Designing a minibinder against an ArpU family regulator

The target is an ArpU family phage transcriptional regulator from Terribacillus.

Target sequence, possibly a single domain of the protein: MLEYISKADRKIVRKSVEDLFERYRMAKFLGKAEEEFKPLIDAIYRLPEVEKKLVVAKYLSNESEYLADYQVYSYHFDPPISQVTYTKIRDRAFLKLALIFNLCPELDLLGEKGNV

Starting binder sequence: NSKKSKKKFEKMKKTHTKEELFKHQLEDIKNLKDSMAETKGYLAKDIKKAKNAKSKEEKKFYSKLAKKDIKRLKTLGEELKNHKKYLKEVLKMK

Structure prediction before any mutation:
């Protein structure tokens, strides 16, 4: 669990990862530079199954650009999961992606300073 | 969507108490309202980005996103209305 990462830092991580997904969606729409996002796709498919399911449903499918979180955790999980559980899974996945792609270098996401 | 949410609600009526159903519907209503507010924020952002776009292609991208944000708001609004109806139904249960 990511209890040592502050609520504010989790928000920064979420924004940074969602910005990365927006750049990917733009590239896909334009038919340009999709190859440079292969490492992102590979990283997503290496995520644990629950995290991968969330990310693929919310951020990668052609319909995902238009799904609200409620629709994902209510209709793309069987059984459905709670909003709290959904948020925990998303934050875990996003932390891993932020570390892999060094999206938030100013944050202590590994907890090496031990004070959060 | 509406059909999936009605099927879920009918299934829950068979396995939950009135108090559990009431609490679940209130949580769904809150989460739907939050999702609608978030989507309205995305719509405003997408419209602004489309208006400020430097290229025809970028403008098309954000315009397409804005249209889908509107569709998402419509879907969420229908879900919200349904869950308010389910809450009223739960209040009438014995």
């Amino acid at each position: 669990m990511l209890e040592y990462i502050s609520k504010a830092d989790r928000k920064i991580v979420r924004k940074s990862v969602e910005d990365l997904f927006e750049r990917y969606r733009m590239a896909k729409f334009l038919g340009k530079a999709e190859e440079e996002f292969k490492p992102l796709i590979d990283a997503i498919y290496r995520l644990p199954e629950v995290e991968k399911k969330l990310v693929v449903a919310k951020y990668l499918s052609n319909e995902s650009e238009y799904l609200a979180d409620y629709q994902v955790y209510s209709y793309h999980f069987d059984p459905p999961i709670s909003q709290v559980t959904y948020t925990k899974i998303r934050d875990r996945a996003f932390l891993k992606l932020a570390l892999i792609f060094n999206l938030c270098p100013e944050l202590d996401l590994l907890g090496e300073k031990g004070n959060v | 969507n509406s059909k999936k949410s009605k099927k879920k609600f009918e299934k829950m009526k068979k396995t939950h108490t009135k108090e559990e159903l009431f609490k679940h519907q209130l949580e769904d209503i809150k989460n739907l309202k939050d999702s609608m507010a978030e989507t309205k924020g995305y719509l405003a952002k997408d419209i602004k980005k489309a208006k400020n776009a430097k290229s025809k292609e970028e403008k098309k991208f954000y315009s397409k996103l804005a249209k889908k944000d509107i569709k998402r708001l419509k879907t969420l609004g229908e879900e919200l209305k349904n869950h308010k109806k389910y809450l009223k139904e739960v209040l009438k249960m014995k």

All structures and binding outcomes here are computed predictions, and none has been measured in an experiment.

1. What does Tyr62Phe do to the predicted strength of the complex? Nothing notable. Tyr62, in the binder's third helix, hydrogen bonds to target Glu22 and rests against target Met26. Phenylalanine lacks the hydroxyl needed for that bond, but its ring lies against both residues, which suggests that the hydroxyl is dispensable. The starting design remains the reference, meaning the best design so far, on which each new variant is built and against which it is judged.

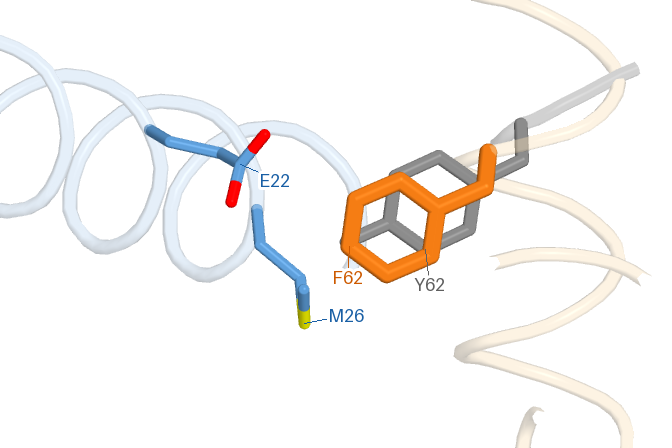
Tyr62Phe beside target Glu22 and Met26, with the old side chain in gray, the new one in orange and the target's residues in blue. Dashes in these pictures mark polar contacts in a single prediction; the text goes by what most predictions agree on, which may be fewer bonds.

2. Does Lys4Glu weaken or strengthen predicted binding to the target? Neither; it holds steady. Position 4, in the binder's first helix, leans on target Tyr75 with either side chain, and binder Asn1 now settles against that tyrosine too. The contact survives a reversal of charge, so it probably depends little on the charged tip. The mutation is not kept.

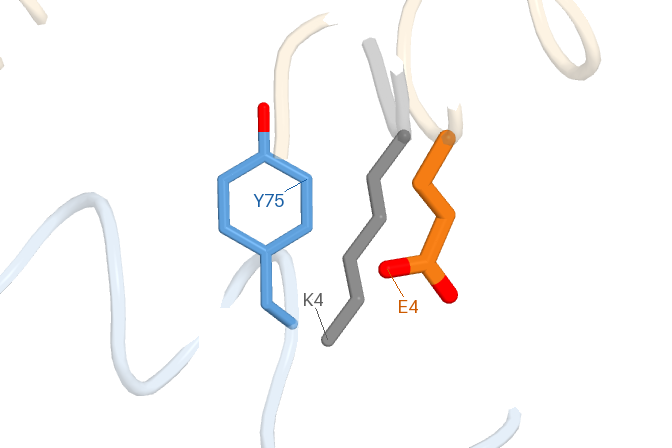
Lys4Glu shown with target Tyr75.

3. Does the Leu76Phe variant retain less predicted affinity than the reference? Yes, it retains less. Leu76, in the binder's third helix, sits against the small side chain of target Ala68. The variant cannot be placed reliably on the target, so its contacts are unknown. Phenylalanine is still hydrophobic, but its larger, flat ring may fit poorly where leucine does. Leu76 stays.

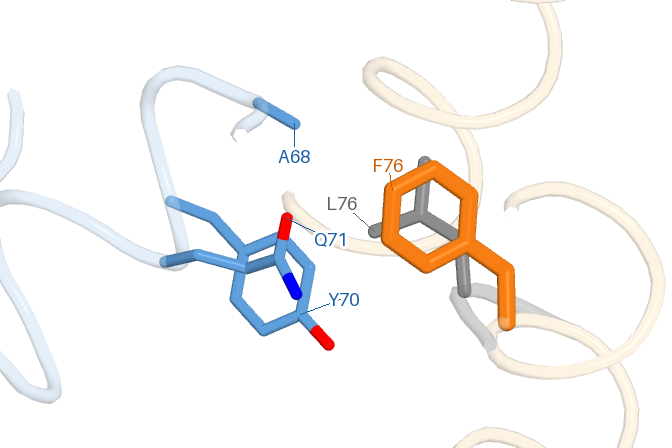
Leu76Phe shown with target Ala68, Tyr70 and Gln71.

4. Briefly, what does Glu79Asp mean for modelled binding? No real effect. Glu79, in the binder's third helix, lies against target Tyr75 and hydrogen bonds to it. Aspartate, one carbon shorter, only grazes target Tyr70, Gln71 and Tyr75. Meanwhile, target Gln71 gains a hydrogen bond from binder Thr75 and contact with binder Leu76, which may offset the loss. The reference is unchanged.

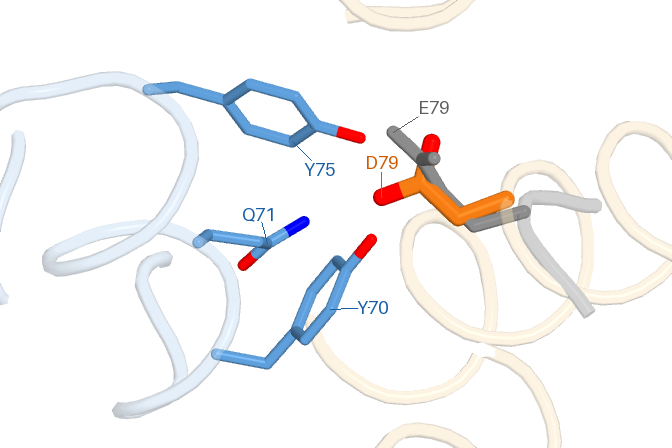
Glu79Asp shown with target Tyr70, Gln71 and Tyr75.

5. True or false: Leu76Asn makes the design a weaker predicted binder. True, it becomes weaker. A polar amide replaces the hydrophobic side chain that meets target Ala68, and no dependable bound arrangement emerges. Since phenylalanine also does worse here, the site appears to favor both leucine's nonpolar character and its shape. The reference keeps its leucine.

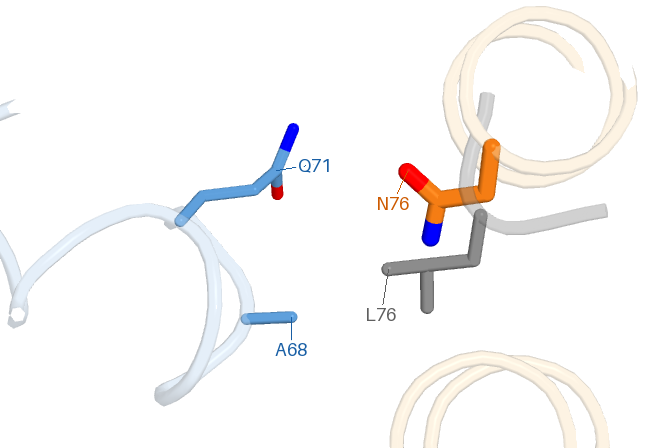
Leu76Asn shown with target Ala68 and Gln71.

6. True or false: Tyr62Glu strengthens computed binding to the target. False; it gets weaker. The mutation removes the ring that covers target Met26 and puts an acid where tyrosine hydrogen bonds to the acidic target Glu22. The variant's position on the target is uncertain. Given that phenylalanine is tolerated, losing the ring is a likely cause, perhaps compounded by charge repulsion. Tyr62 stays.

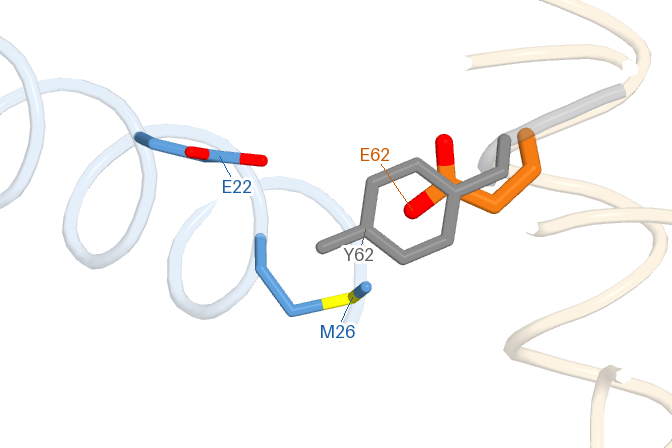
Tyr62Glu shown with target Glu22 and Met26.

7. What does Lys8Tyr do to the expected strength of the complex? Very little. Lys8, in the binder's first helix, only brushes target Ser74 and Pro80. Tyrosine makes fuller contact with Pro80, as aromatic rings often do with proline, but binder Glu79 loses its packing against target Tyr75. The gain and loss may cancel, and the mutation is not carried forward.

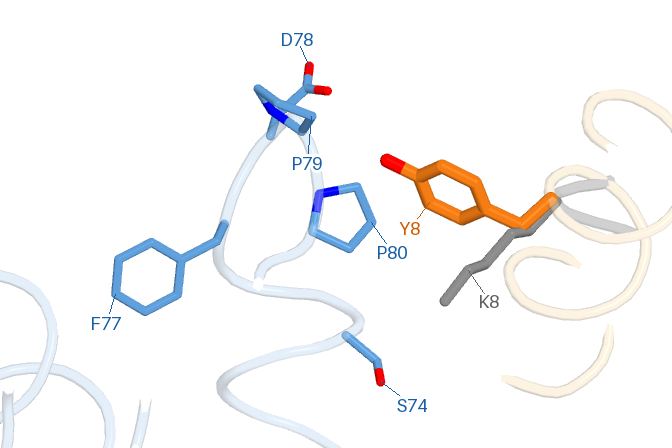
Lys8Tyr shown with target Ser74, Phe77, Asp78, Pro79 and Pro80.

8. Does Asp28Tyr weaken or strengthen predicted binding? It weakens it. Asp28, in the binder's second helix, nestles against target Tyr70. With tyrosine in its place, the binder has no clearly defined position on the target. The bulky ring may crowd Tyr70, or the lost charge may matter, and this variant cannot separate the two. The reference retains Asp28.

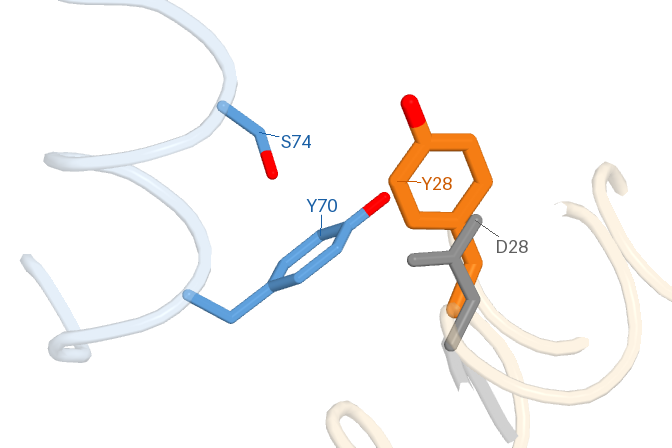
Asp28Tyr shown with target Tyr70 and Ser74.

9. Is the Phe61His variant expected to retain less affinity than the reference? Yes, it is. Phe61, in the binder's third helix, fits against Arg25, Met26 and Phe29 on a target helix. Histidine keeps a ring, but a smaller and more polar one, and yields no trustworthy model of the complex. This patch seems to prefer a large hydrophobic surface, and Phe61 stays.

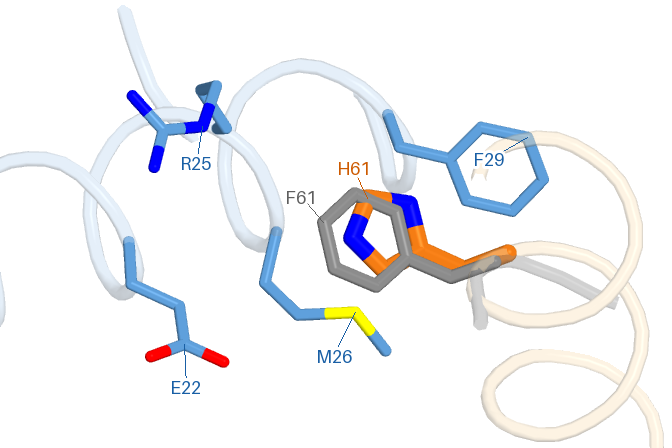
Phe61His shown with target Glu22, Arg25, Met26 and Phe29.

10. In short, how does Lys60Pro affect modelled binding? It has no notable effect. Lys60, early in the binder's third helix, touches target Phe29, and proline does the same. Binder Glu57 also gains a salt bridge with target Lys32. Proline usually disrupts helices but is easier to accommodate near their start, which may explain the tolerance here. The reference stays as it is.

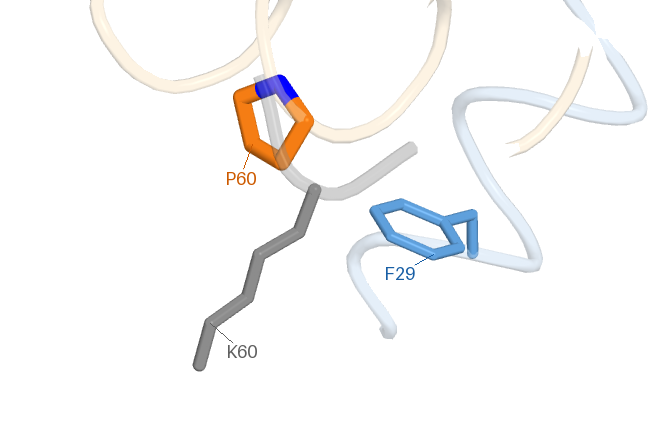
Lys60Pro shown with target Phe29.

11. True or false: Glu38Lys makes the design a weaker binder in the prediction. False; its predicted binding barely shifts. Glu38, in the binder's second helix, forms a salt bridge with target Arg14 but also lies near the like charge of target Asp69. Lysine gives up the bridge, removes that repulsion and only skims Asp69. The trade appears roughly even, and the mutation is not kept.

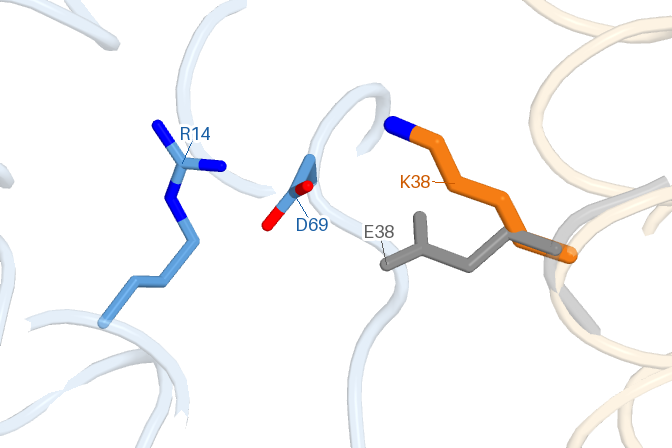
Glu38Lys shown with target Arg14 and Asp69.

12. True or false: Asn1Lys strengthens predicted binding. False; it is essentially unchanged. Asn1, in the loop at the very start of the binder, makes only glancing contact with target Tyr75, and lysine finds no lasting partner. A chain end so loosely engaged probably contributes little with either residue. The reference keeps Asn1.

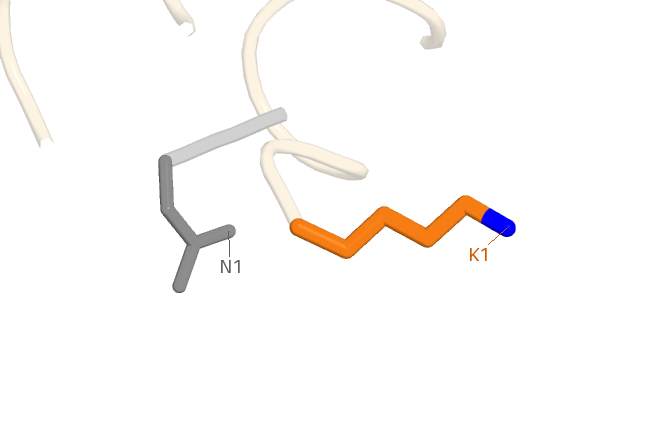
Asn1Lys, with the old binder laid onto the new pose and no target residue near enough to be drawn.

13. What does Lys68Ile do to the computed strength of the complex? Nothing of note. Lys68, in the binder's third helix, lies along target Tyr66. Isoleucine preserves that contact and also meets target Glu65, which gains a salt bridge with binder Lys64. Either side chain can offer hydrocarbon surface to the tyrosine, though the contacts do not explain why the additions bring no benefit. Lys68 stays.

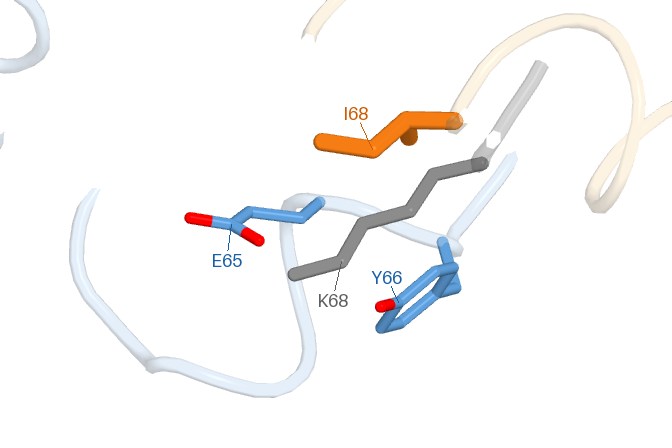
Lys68Ile shown with target Glu65 and Tyr66.

14. Does Phe61Asn weaken or strengthen modelled binding? It weakens it greatly. Asparagine is small and polar, with no ring to spread across target Arg25, Met26 and Phe29, and the variant cannot be positioned with any confidence. The drop is larger than with histidine, suggesting that the penalty grows as position 61 loses hydrophobic, aromatic surface. The reference keeps Phe61.

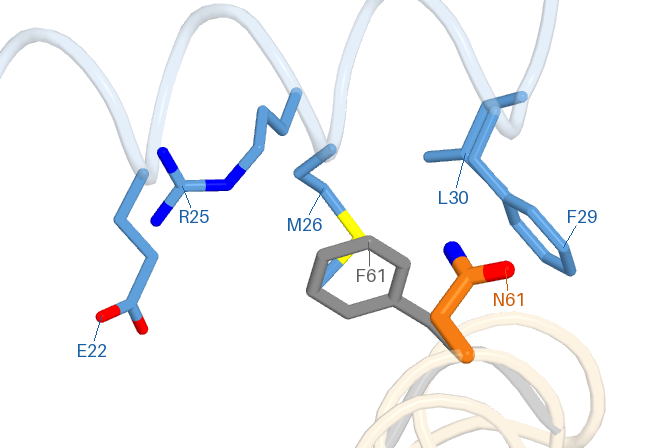
Phe61Asn, with the variant laid onto the earlier design's pose, shown with target Glu22, Arg25, Met26, Phe29 and Leu30.

15. Does the Arg72Ala variant retain less predicted affinity than the reference? No, it retains about the same. Arg72, in the binder's third helix, hydrogen bonds to the backbone of target Glu65 and Tyr66 and stretches over target loop residues Tyr66, Leu67 and Ala68. Alanine scarcely reaches Tyr66. Elsewhere, binder Glu58 gains contact with target Met26, while binder Glu79 loses its packing against target Tyr75. The contacts do not explain why so much can go at so little cost. The reference is unchanged.

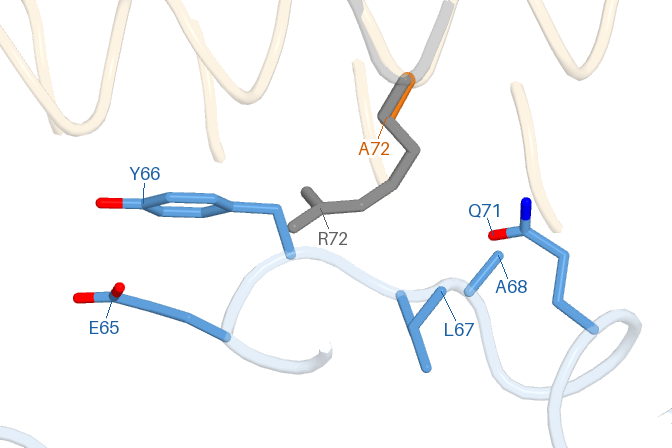
Arg72Ala shown with target Glu65, Tyr66, Leu67, Ala68 and Gln71.

16. Briefly, what does Tyr62Thr do for predicted binding? It impairs it. Threonine is probably too short to replace tyrosine against target Glu22 and Met26, and no reliable bound structure results. Threonine is uncharged, so repulsion is not needed for a loss at this position. The simplest reading of all the position 62 variants is that a large aromatic side chain matters. Tyr62 stays.

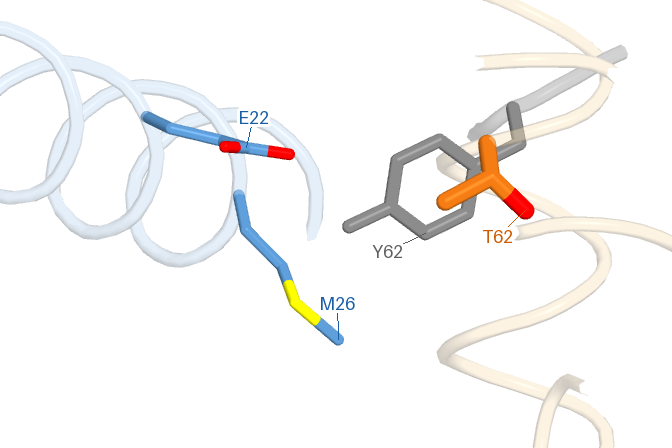
Tyr62Thr shown with target Glu22 and Met26.

17. True or false: Leu65Glu makes the design a weaker predicted binder. False, it is predicted to become a far stronger one. Leu65, in the binder's third helix, rests against target Glu65, which happens to share its number. The new glutamate instead forms a salt bridge with target Arg25. Binder Tyr42 also gains a hydrogen bond to target Arg14, although binder Asp46 comes near the like charge of target Glu22. The benefit plausibly comes from trading a mismatch, a nonpolar side chain against an acid, for a complementary charge pair beside binder Phe61. This variant becomes the reference.

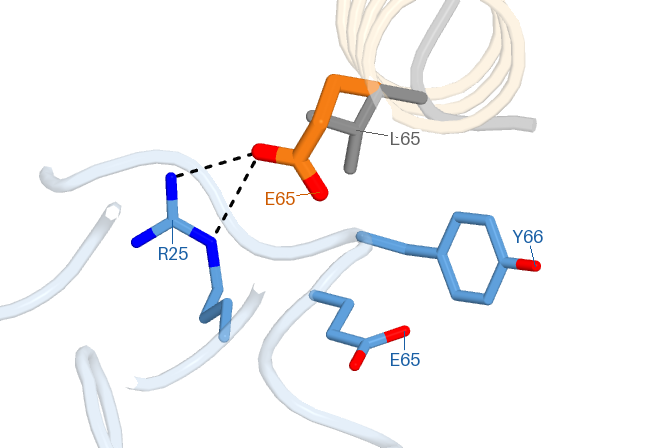
Leu65Glu shown with target Arg25, Glu65 and Tyr66.

18. True or false: Arg72Gln strengthens the new reference's modelled binding. False; it is much the same. In this reference, Arg72 hydrogen bonds to the backbone of target Glu65 and Leu67 and lies against Tyr66 and Leu67. Glutamine touches target Tyr66 and Ala68 and hydrogen bonds to target Gln71. Binder Lys64 gains a salt bridge with target Glu63, and binder Glu58 meets target Met26, but binder Lys68 loses its bridge to target Glu65 and binder Lys71 leaves target Tyr66. The contacts seem to rearrange without net gain, and Arg72 stays.

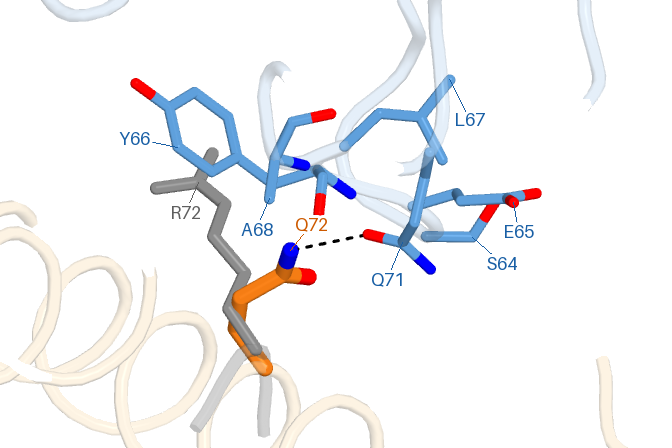
Arg72Gln shown with target Ser64, Glu65, Tyr66, Leu67, Ala68 and Gln71.

19. What does Ser35Asp do to the predicted strength of the complex? It strengthens it. Ser35, in the binder's second helix, hardly reaches target Tyr70, whereas aspartate hydrogen bonds to the backbone of target Asp69 and Tyr70. Binder Glu58, Thr75 and His83 also gain packing against target Met26, Gln71 and Tyr70, respectively. A carboxylate is a good acceptor for backbone NH groups, and these gains appear to outweigh both the nearby negative charge of Asp69 and a lost hydrogen bond between binder Asn31 and target Tyr73. This variant becomes the reference.

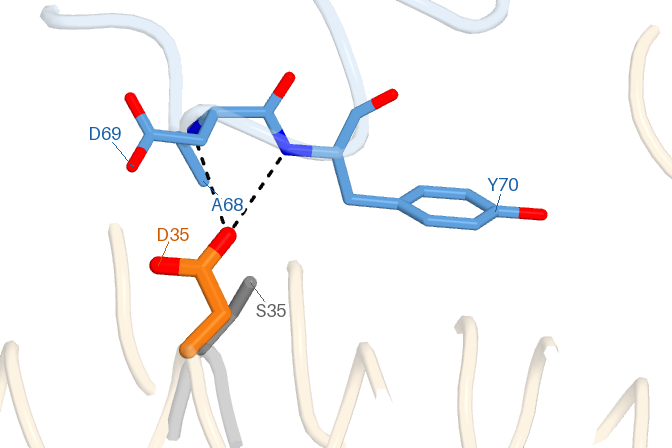
Ser35Asp shown with target Ala68, Asp69 and Tyr70.

The best design overall is Ser35Asp/Leu65Glu, which is predicted to bind far better than the starting design and has a confidently modelled interface.

Final binder sequence: NSKKSKKKFEKMKKTHTKEELFKHQLEDIKNLKDDMAETKGYLAKDIKKAKNAKSKEEKKFYSKEAKKDIKRLKTLGEELKNHKKYLKEVLKMK

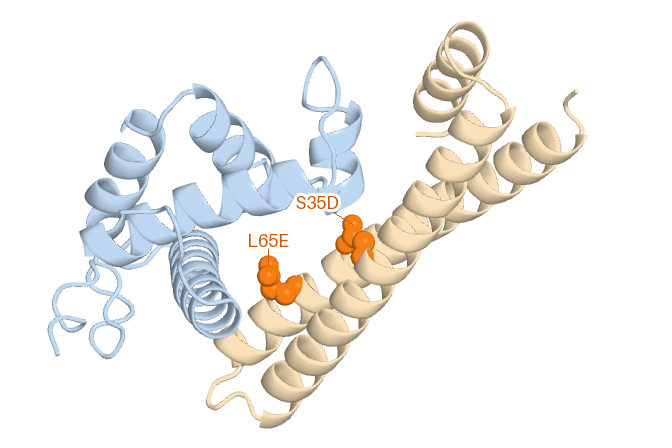
The whole final complex, with the target in pale blue, the binder in pale orange and the side chains changed by Ser35Asp/Leu65Glu as orange spheres.

What does this target want from a binder? On the target helix bearing Glu22, Arg25, Met26 and Phe29, the predictions favor aromatic packing bordered by complementary charge. Binder position 61 does best with phenylalanine among the residues tried, and position 62 with either tyrosine or phenylalanine. Beside them, a glutamate at binder position 65 pairs with target Arg25 and brings the largest predicted gain.

Around target Ala68, Asp69 and Tyr70, the predictions favor a close fit and backbone hydrogen bonds. That means leucine at binder position 76, aspartate rather than tyrosine at 28, and aspartate at 35 to engage the target's backbone. By contrast, the mutations tried at binder positions 1, 4, 8, 38, 60, 68, 72 and 79 leave predicted binding about level, even where they remove a salt bridge or hydrogen bond, so a visible contact need not be one that carries the interface.

The predictions argue against smaller, more polar residues at binder positions 61 and 62, a bulky ring at 28 or 76, and a polar amide at 76. They favor keeping those packing residues intact while matching nearby side chains to the target's charges and backbone.